# A nanobody against ATP synthase subunit F

An aspartate closes the chain of our target, ATP synthase subunit F from an Oscillospiraceae bacterium, offering a negative charge right beside an isoleucine. Our binder is a nanobody, numbered sequentially along its chain. Every structure and binding effect here is a model's prediction, not an experimental finding.

Target: MKIKLLTSRTDASIGLRLAGVETVLVRTADQAVKAIEELRSQQDTGLLLITAEMENWCAEQLAAIRKNGRPLVTSVPDSKNGFNQSDTISDYIKNAIGIQID

Starting nanobody: DVQLQASGGGSVQAGGSLRLSCVASQNISDIIAMGWYRQVPGSQRERVALIFGDITTYAGSVEGRFTISRDNAKNSIYLQMNNLKPEDSAVYYCRANEGRPYWGQGTQVTVSS

At the outset, binder Tyr37, Arg47 and Arg95 surround that aspartate, target Asp102, while binder Ala33 and Leu50 rest on its neighbor Ile101. CDR2 meets target Ile3, Leu47, Lys94 and Ile97, and CDR1 and CDR3 both reach target Arg70. Each variant mutates the binder and is compared with the parent sequence, our best design so far.

## Phe52→Leu

What happens to predicted binding with Phe52→Leu is that it goes down. This CDR2 residue keeps target Ile3, Leu47 and Ile97 but gives up Gly46, which binder Ile32 picks up. Binder Asn97 also leaves target Ile101. Leucine may fit this hydrophobic patch less snugly, and we keep the parent.

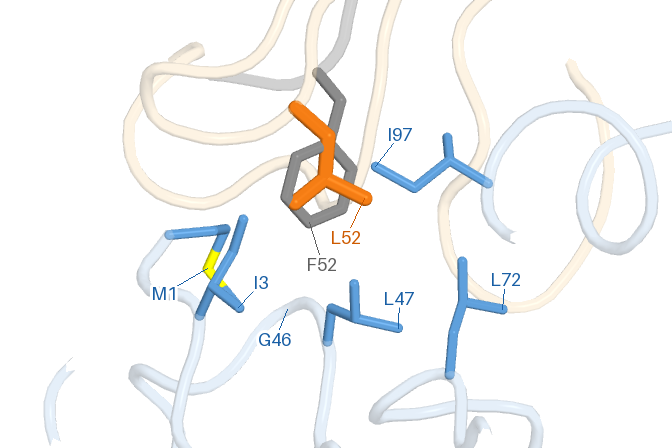
Phe52→Leu near target Ile3, Leu47 and Ile97, with the old side chain gray, the new one orange and target residues blue. The close-ups each come from a single predicted structure, whose polar contacts are dashed; the description keeps to bonds found in a majority of the models.

## Thr56→Ile and Glu98→Trp

It is through Thr56→Ile and Glu98→Trp that the binder is modified, and its predicted affinity falls sharply. Thr56 only grazes target Lys94, but Glu98 in CDR3 forms a salt bridge with target Arg70, which tryptophan cannot do. That is a plausible cause, though the variant has no reliable pose. We discard both.

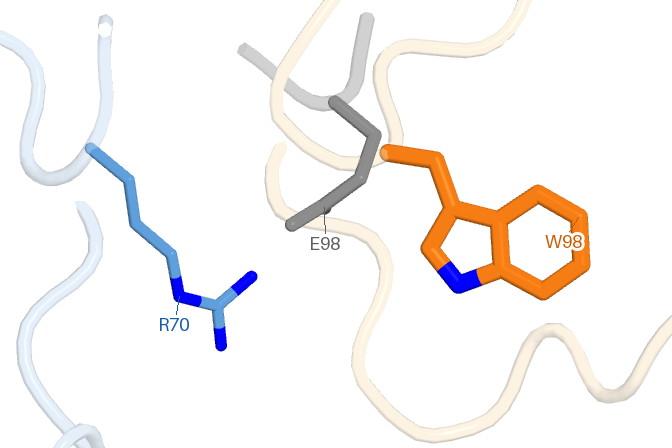
Glu98→Trp beside target Arg70, laid onto the parent's pose.

## Leu50→Thr and Arg95→Trp

For predicted binding, Leu50→Thr with Arg95→Trp is detrimental. Both original residues lie against target Ile101, and Arg95 also hydrogen-bonds to its backbone and pairs with target Asp102. Less hydrophobic cover and a lost charge could each matter, but the model cannot place this variant with confidence. The parent stays.

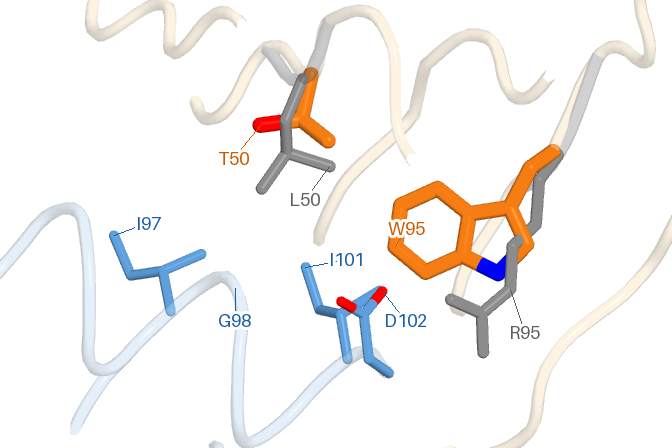
Leu50→Thr and Arg95→Trp near target Ile101 and Asp102, laid onto the parent's pose.

## Thr57→Ile

With Thr57→Ile applied, binding is predicted to be enhanced. Threonine in this CDR2 position touches target Lys94; isoleucine keeps that contact and reaches Ile97 on the same helix. Trading a hydroxyl for hydrocarbon probably buries more nonpolar surface. This becomes our parent sequence.

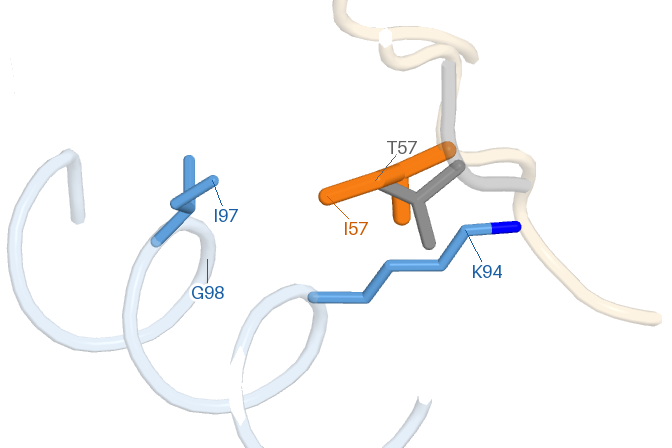
Thr57→Ile beside target Lys94 and Ile97.

## Ile57→Asp and Gly99→Asn

Once Ile57→Asp and Gly99→Asn are introduced, the modelled interaction weakens. Aspartate stays against target Lys94 but loses Ile97, and forms no salt bridge. Position 99 in CDR3 still only skims target Asn68 and Gly69. Lost hydrophobic packing is the likelier explanation, and neither mutation is kept.

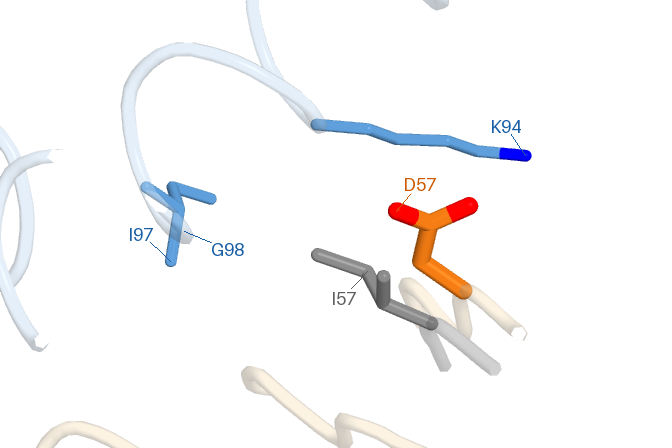
Ile57→Asp beside target Lys94 and Ile97.

## Phe52→Ile

What happens to predicted binding with Phe52→Ile is that it goes up. Isoleucine retains target Ile3 and Leu47, exchanging Gly46 and Ile97 for Ile101. Nearby, binder Ile55 shifts onto target Ile3, and binder Ser29 gains a backbone hydrogen bond with target Met1. Since leucine fares worse here, branching pattern seems to matter more than size. We carry Ile52 forward.

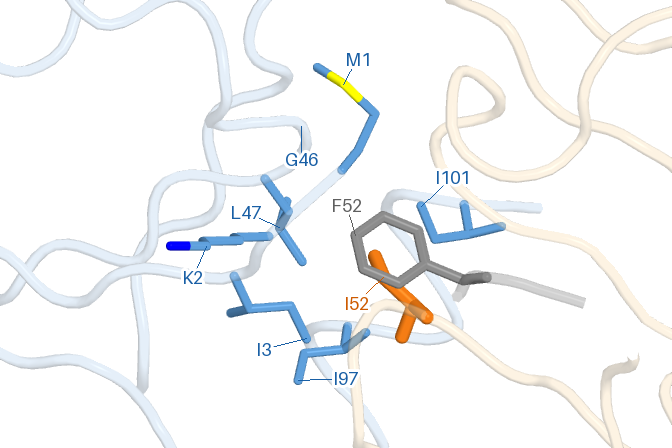
Phe52→Ile among target Ile3, Leu47, Ile97 and Ile101.

## Gly99→Ala

It is through Gly99→Ala that we next alter the binder, and its computed affinity falls. Glycine brushes target Gly69, whereas alanine makes no lasting contact. Hydrogen bonds disappear between binder Asp30 and target Arg70, and between binder Asn97 and target Ile101. Perhaps the methyl shifts CDR3 in this particular parent, which we retain.

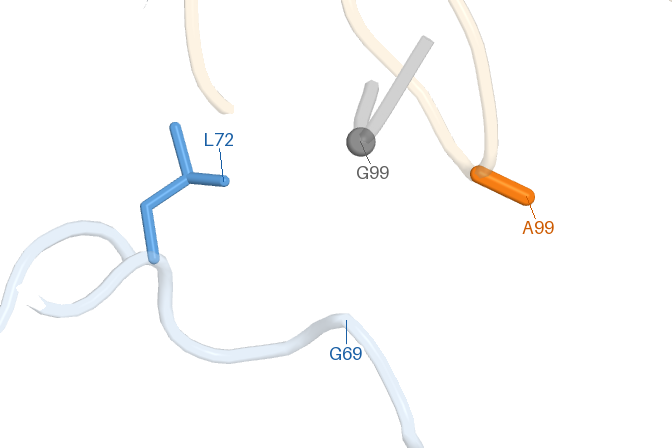
Gly99→Ala near target Gly69 and Leu72.

## Ile32→Met, Ile55→Tyr and Ile57→Leu

For predicted binding, combining Ile32→Met, Ile55→Tyr and Ile57→Leu is strongly detrimental. In the parent, Ile32 in CDR1 meets target Gly46, Arg70 and Leu72; Ile55 meets target Ile3 and Ile89; and Ile57 lies on the helix. Hydrophobicity alone appears insufficient, but without a dependable pose we cannot single out a cause. All are dropped.

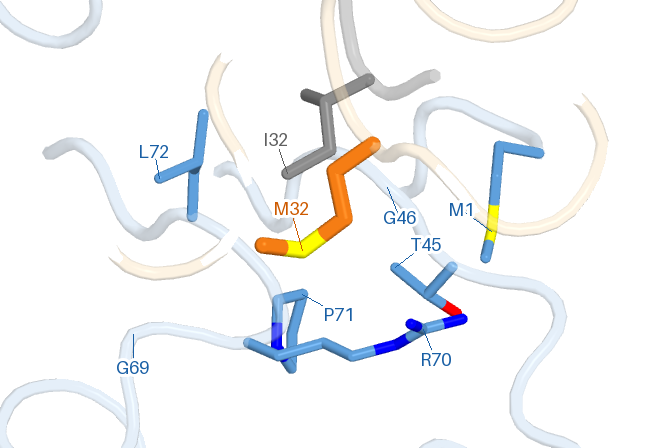
Ile32→Met near target Gly46, Arg70 and Leu72.

## Leu50→Ile

With Leu50→Ile applied, binding is presumably maintained, as the model sees it. Either isomer covers target Ile101, so this CDR2 position seems tolerant of branching. A new backbone hydrogen bond from binder Thr56 to target Lys94 brings no clear gain, and Leu50 stays.

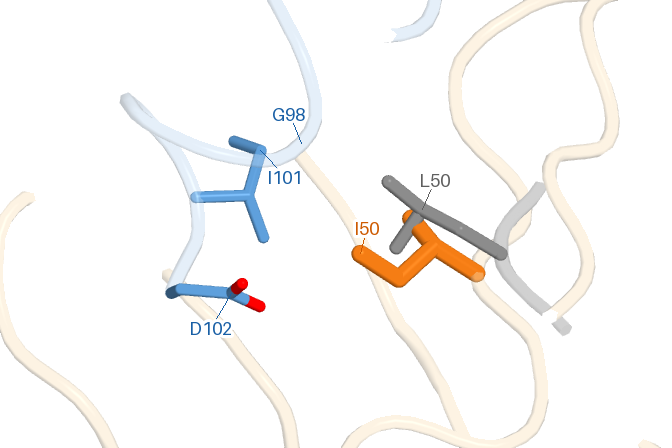
Leu50→Ile beside target Ile101.

## Ile57→Phe

Once Ile57→Phe is introduced, the predicted interaction weakens greatly. Isoleucine sits against target Lys94 and Ile97, while phenylalanine yields no trustworthy pose. A rigid ring may be too bulky for this stretch of helix. We keep Ile57.

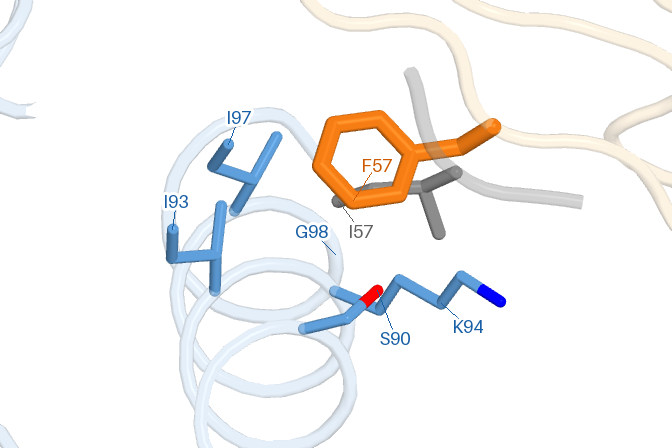
Ile57→Phe near target Lys94, Ile97 and Gly98.

## Ser29→Met, Ile32→Glu and Gly53→Gln

What happens to predicted binding with Ser29→Met, Ile32→Glu and Gly53→Gln is that it drops steeply. Position 29 loses its backbone bond to target Met1, and Glu32 abandons target Gly46, Arg70 and Leu72 for Met1. Gln53 in CDR2 gains contacts with target Lys2 and Ile3, apparently too little to offset the disruption of CDR1. The parent stands.

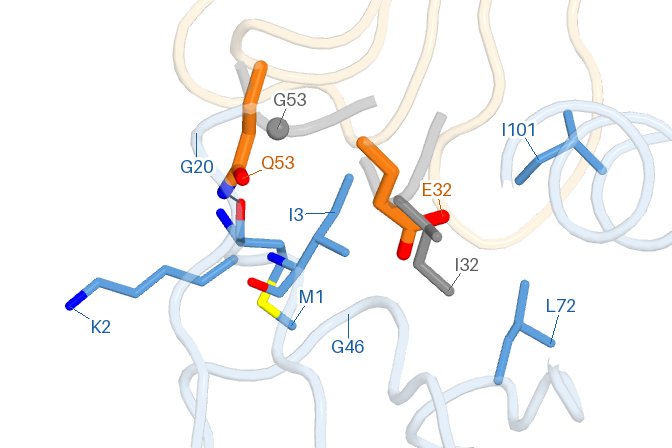
Ile32→Glu and Gly53→Gln near target Met1, Lys2, Ile3 and Leu72.

## Ile55→Val

It is through Ile55→Val that the binder is modified, and its predicted affinity holds steady. Valine still reaches target Ile3 and Ile89, so the extra carbon of isoleucine seems dispensable. With nothing gained, Ile55 remains.

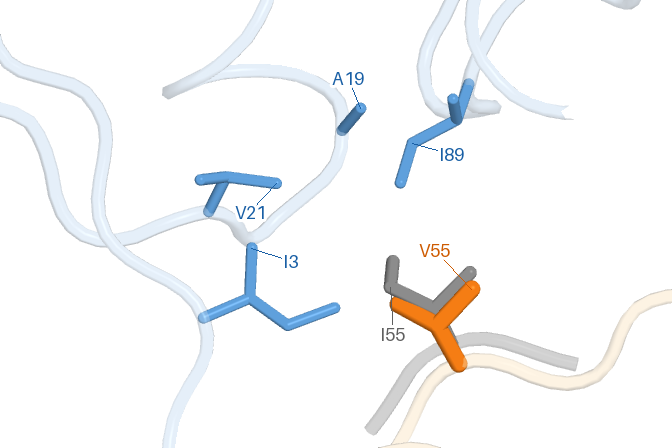
Ile55→Val beside target Ile3 and Ile89.

## Ser29→Asp, Ile32→Thr and Gly53→Ala

For computed binding, the set Ser29→Asp, Ile32→Thr and Gly53→Ala is severely detrimental. Asp29 loses the backbone bond to target Met1, and Thr32 holds only target Leu72. Ala53 gains packing on target Met1, Lys2 and Ile3. Again a polar residue at 32 accompanies a loosened CDR1, though its share is not isolated. We keep the parent.

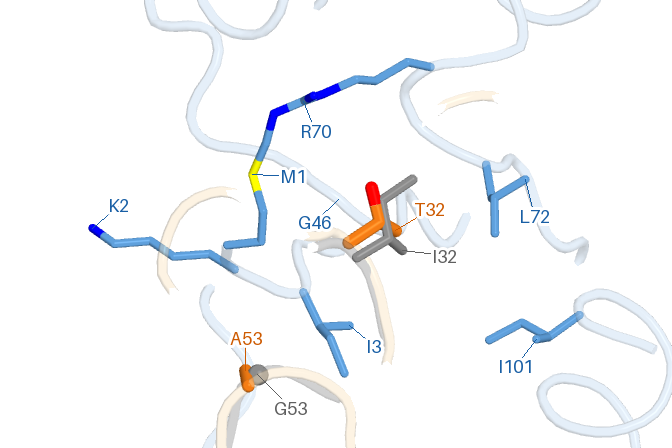
Ile32→Thr and Gly53→Ala near target Met1, Ile3 and Leu72.

## Gly53→Ser, Asn97→Arg and Gly99→Ser

With Gly53→Ser, Asn97→Arg and Gly99→Ser applied, binding is expected to be enhanced. The serines settle against target Ile3 and Gly69 respectively, which the glycines hardly reach. Arg97 in CDR3 preserves the hydrogen bond to the backbone of target Ile101 and lays its long side chain against Leu72 and Ile101. Any of these could contribute, and all enter the parent sequence.

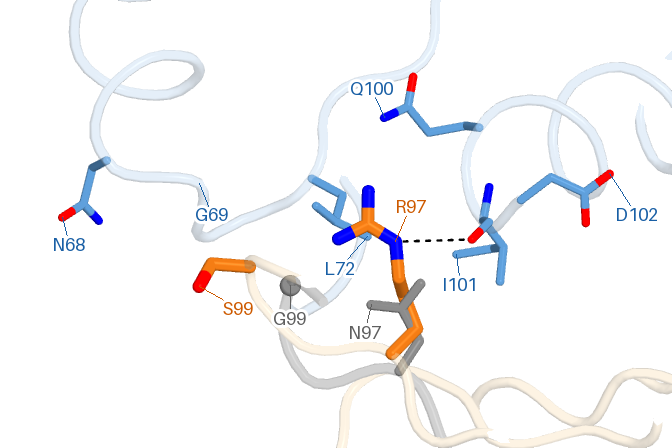
Asn97→Arg and Gly99→Ser near target Gly69, Leu72 and Ile101.

## Ser29→Gln, Ile57→Thr and Arg95→Pro

Once Ser29→Gln, Ile57→Thr and Arg95→Pro are introduced, the modelled interaction weakens drastically. Gln29 preserves the bond to target Met1, but Thr57 loses target Ile97. Proline surrenders the hydrogen bonds of Arg95 to target Ile101 and Asp102, and binder Arg47 loses its salt bridge with Asp102. The grip on the target's tail seems to unravel, and we discard the set.

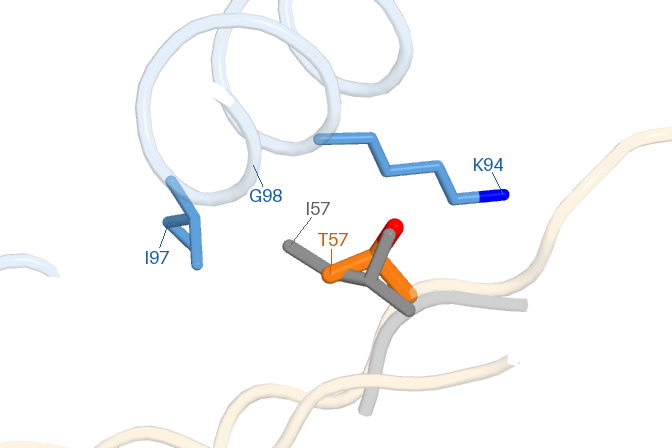
Ile57→Thr beside target Lys94 and Ile97.

## Ile55→Leu and Glu98→Asp

What happens to predicted binding with Ile55→Leu and Glu98→Asp is that it goes up. Leu55 still meets target Ile3 and Ile89, and the shorter acid still pairs with target Arg70. Elsewhere, binder Ile52 leaves target Leu47 and binder Thr56 loses a bond to target Lys94, so the contacts do not explain the gain. Both mutations carry forward.

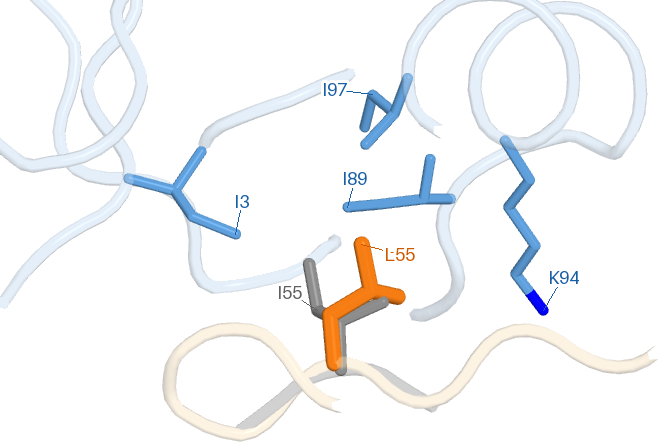
Ile55→Leu near target Ile3 and Ile89.

## Leu50→Gly

It is through Leu50→Gly that we now modify the binder, and its predicted affinity falls. Without a side chain, position 50 no longer covers target Ile101 and probably leaves a gap. Binder Ile52 regains target Leu47, but that does not make up the loss. Leu50 stays.

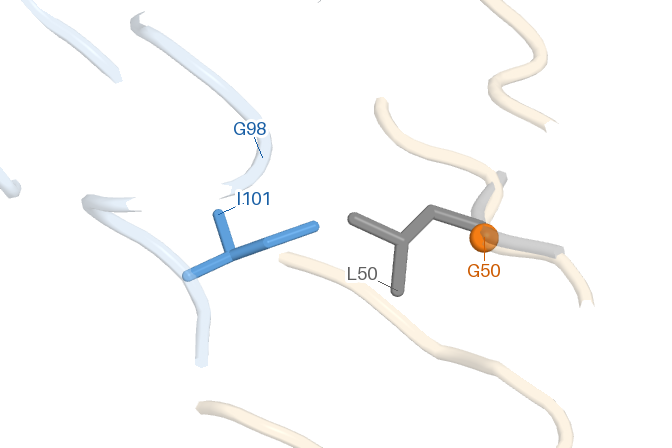
Leu50→Gly beside target Gly98 and Ile101.

## Ile32→Phe and Leu55→Met

For predicted binding, Ile32→Phe with Leu55→Met is highly detrimental. Phe32 leaves target Leu72 and spreads onto Met1, Ile3, Leu47 and Ile101, while Met55 trades target Ile89 for Ile97. Binder Asp30, Ser53 and Ser99 all lose contacts. The ring may wedge its neighbors away, although methionine could share responsibility. Neither is kept.

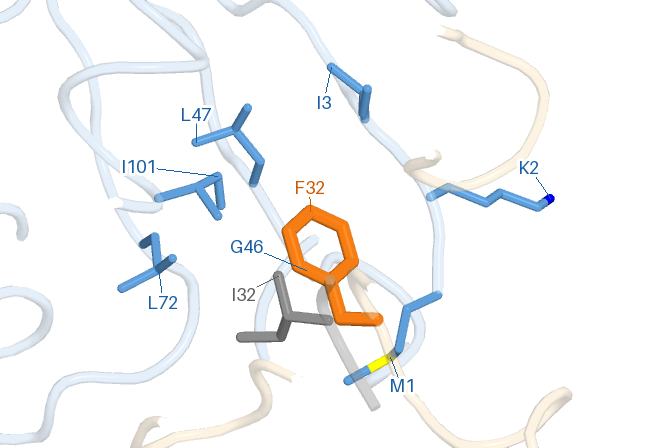
Ile32→Phe among target Ile3, Leu47, Leu72 and Ile101.

## Ser29→Pro and Ser99→Ala

With Ser29→Pro and Ser99→Ala applied, binding is predicted to be maintained. Pro29 keeps the backbone bond to target Met1, and Ala99 still touches target Gly69. Alanine at 99 fares badly in an earlier parent, so its effect seems to depend on context. The parent remains.

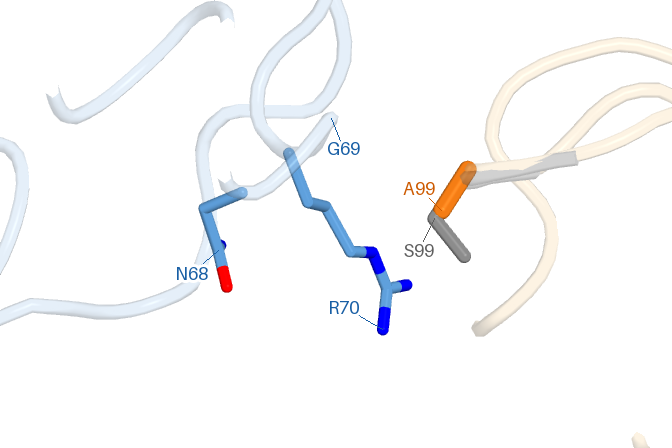
Ser99→Ala near target Asn68, Gly69 and Arg70.

## What this target wants

Our best design carries Phe52→Ile, Gly53→Ser, Ile55→Leu, Thr57→Ile, Asn97→Arg, Glu98→Asp and Gly99→Ser. It has a confidently modelled interface and is predicted to bind far better than the starting nanobody.

Final nanobody: DVQLQASGGGSVQAGGSLRLSCVASQNISDIIAMGWYRQVPGSQRERVALIISDLTIYAGSVEGRFTISRDNAKNSIYLQMNNLKPEDSAVYYCRARDSRPYWGQGTQVTVSS

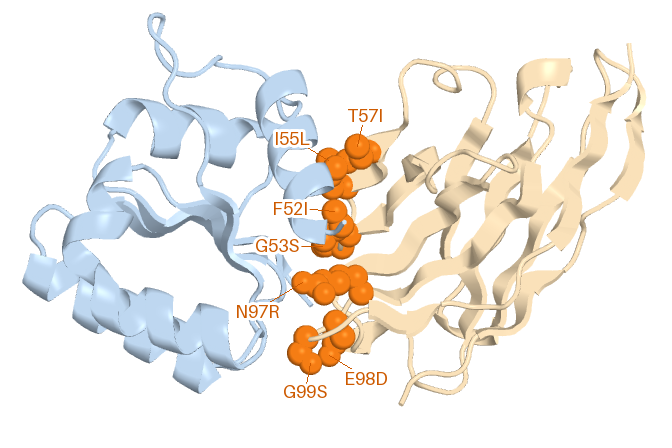
The final complex, with the target pale blue, the binder pale orange and side chains that differ from the start as orange spheres.

The predictions favor medium-sized aliphatic side chains across the hydrophobic face. That means binder isoleucines at 32, 52 and 57, facing target Leu72, Ile3 and Ile97 respectively, and leucine or isoleucine at 50 over target Ile101. Position 55 accepts valine, isoleucine or leucine against target Ile3 and Ile89.

Around that core, the favored design keeps binder Tyr37, Arg47 and Arg95 at target Asp102, an acid at 98 for target Arg70, and CDR1 backbone bonds to target Met1 and Arg70. Binder Arg97 and serines at 53 and 99 are favored as a group.

The predictions argue against an aromatic ring at 57, leucine at 52 and glycine at 50. From combined mutations, they also caution against polar residues at 32 or 57, rings at 32 or 55, and removing the charge at 95 or 98. On this surface, fit appears to count for more than bulk.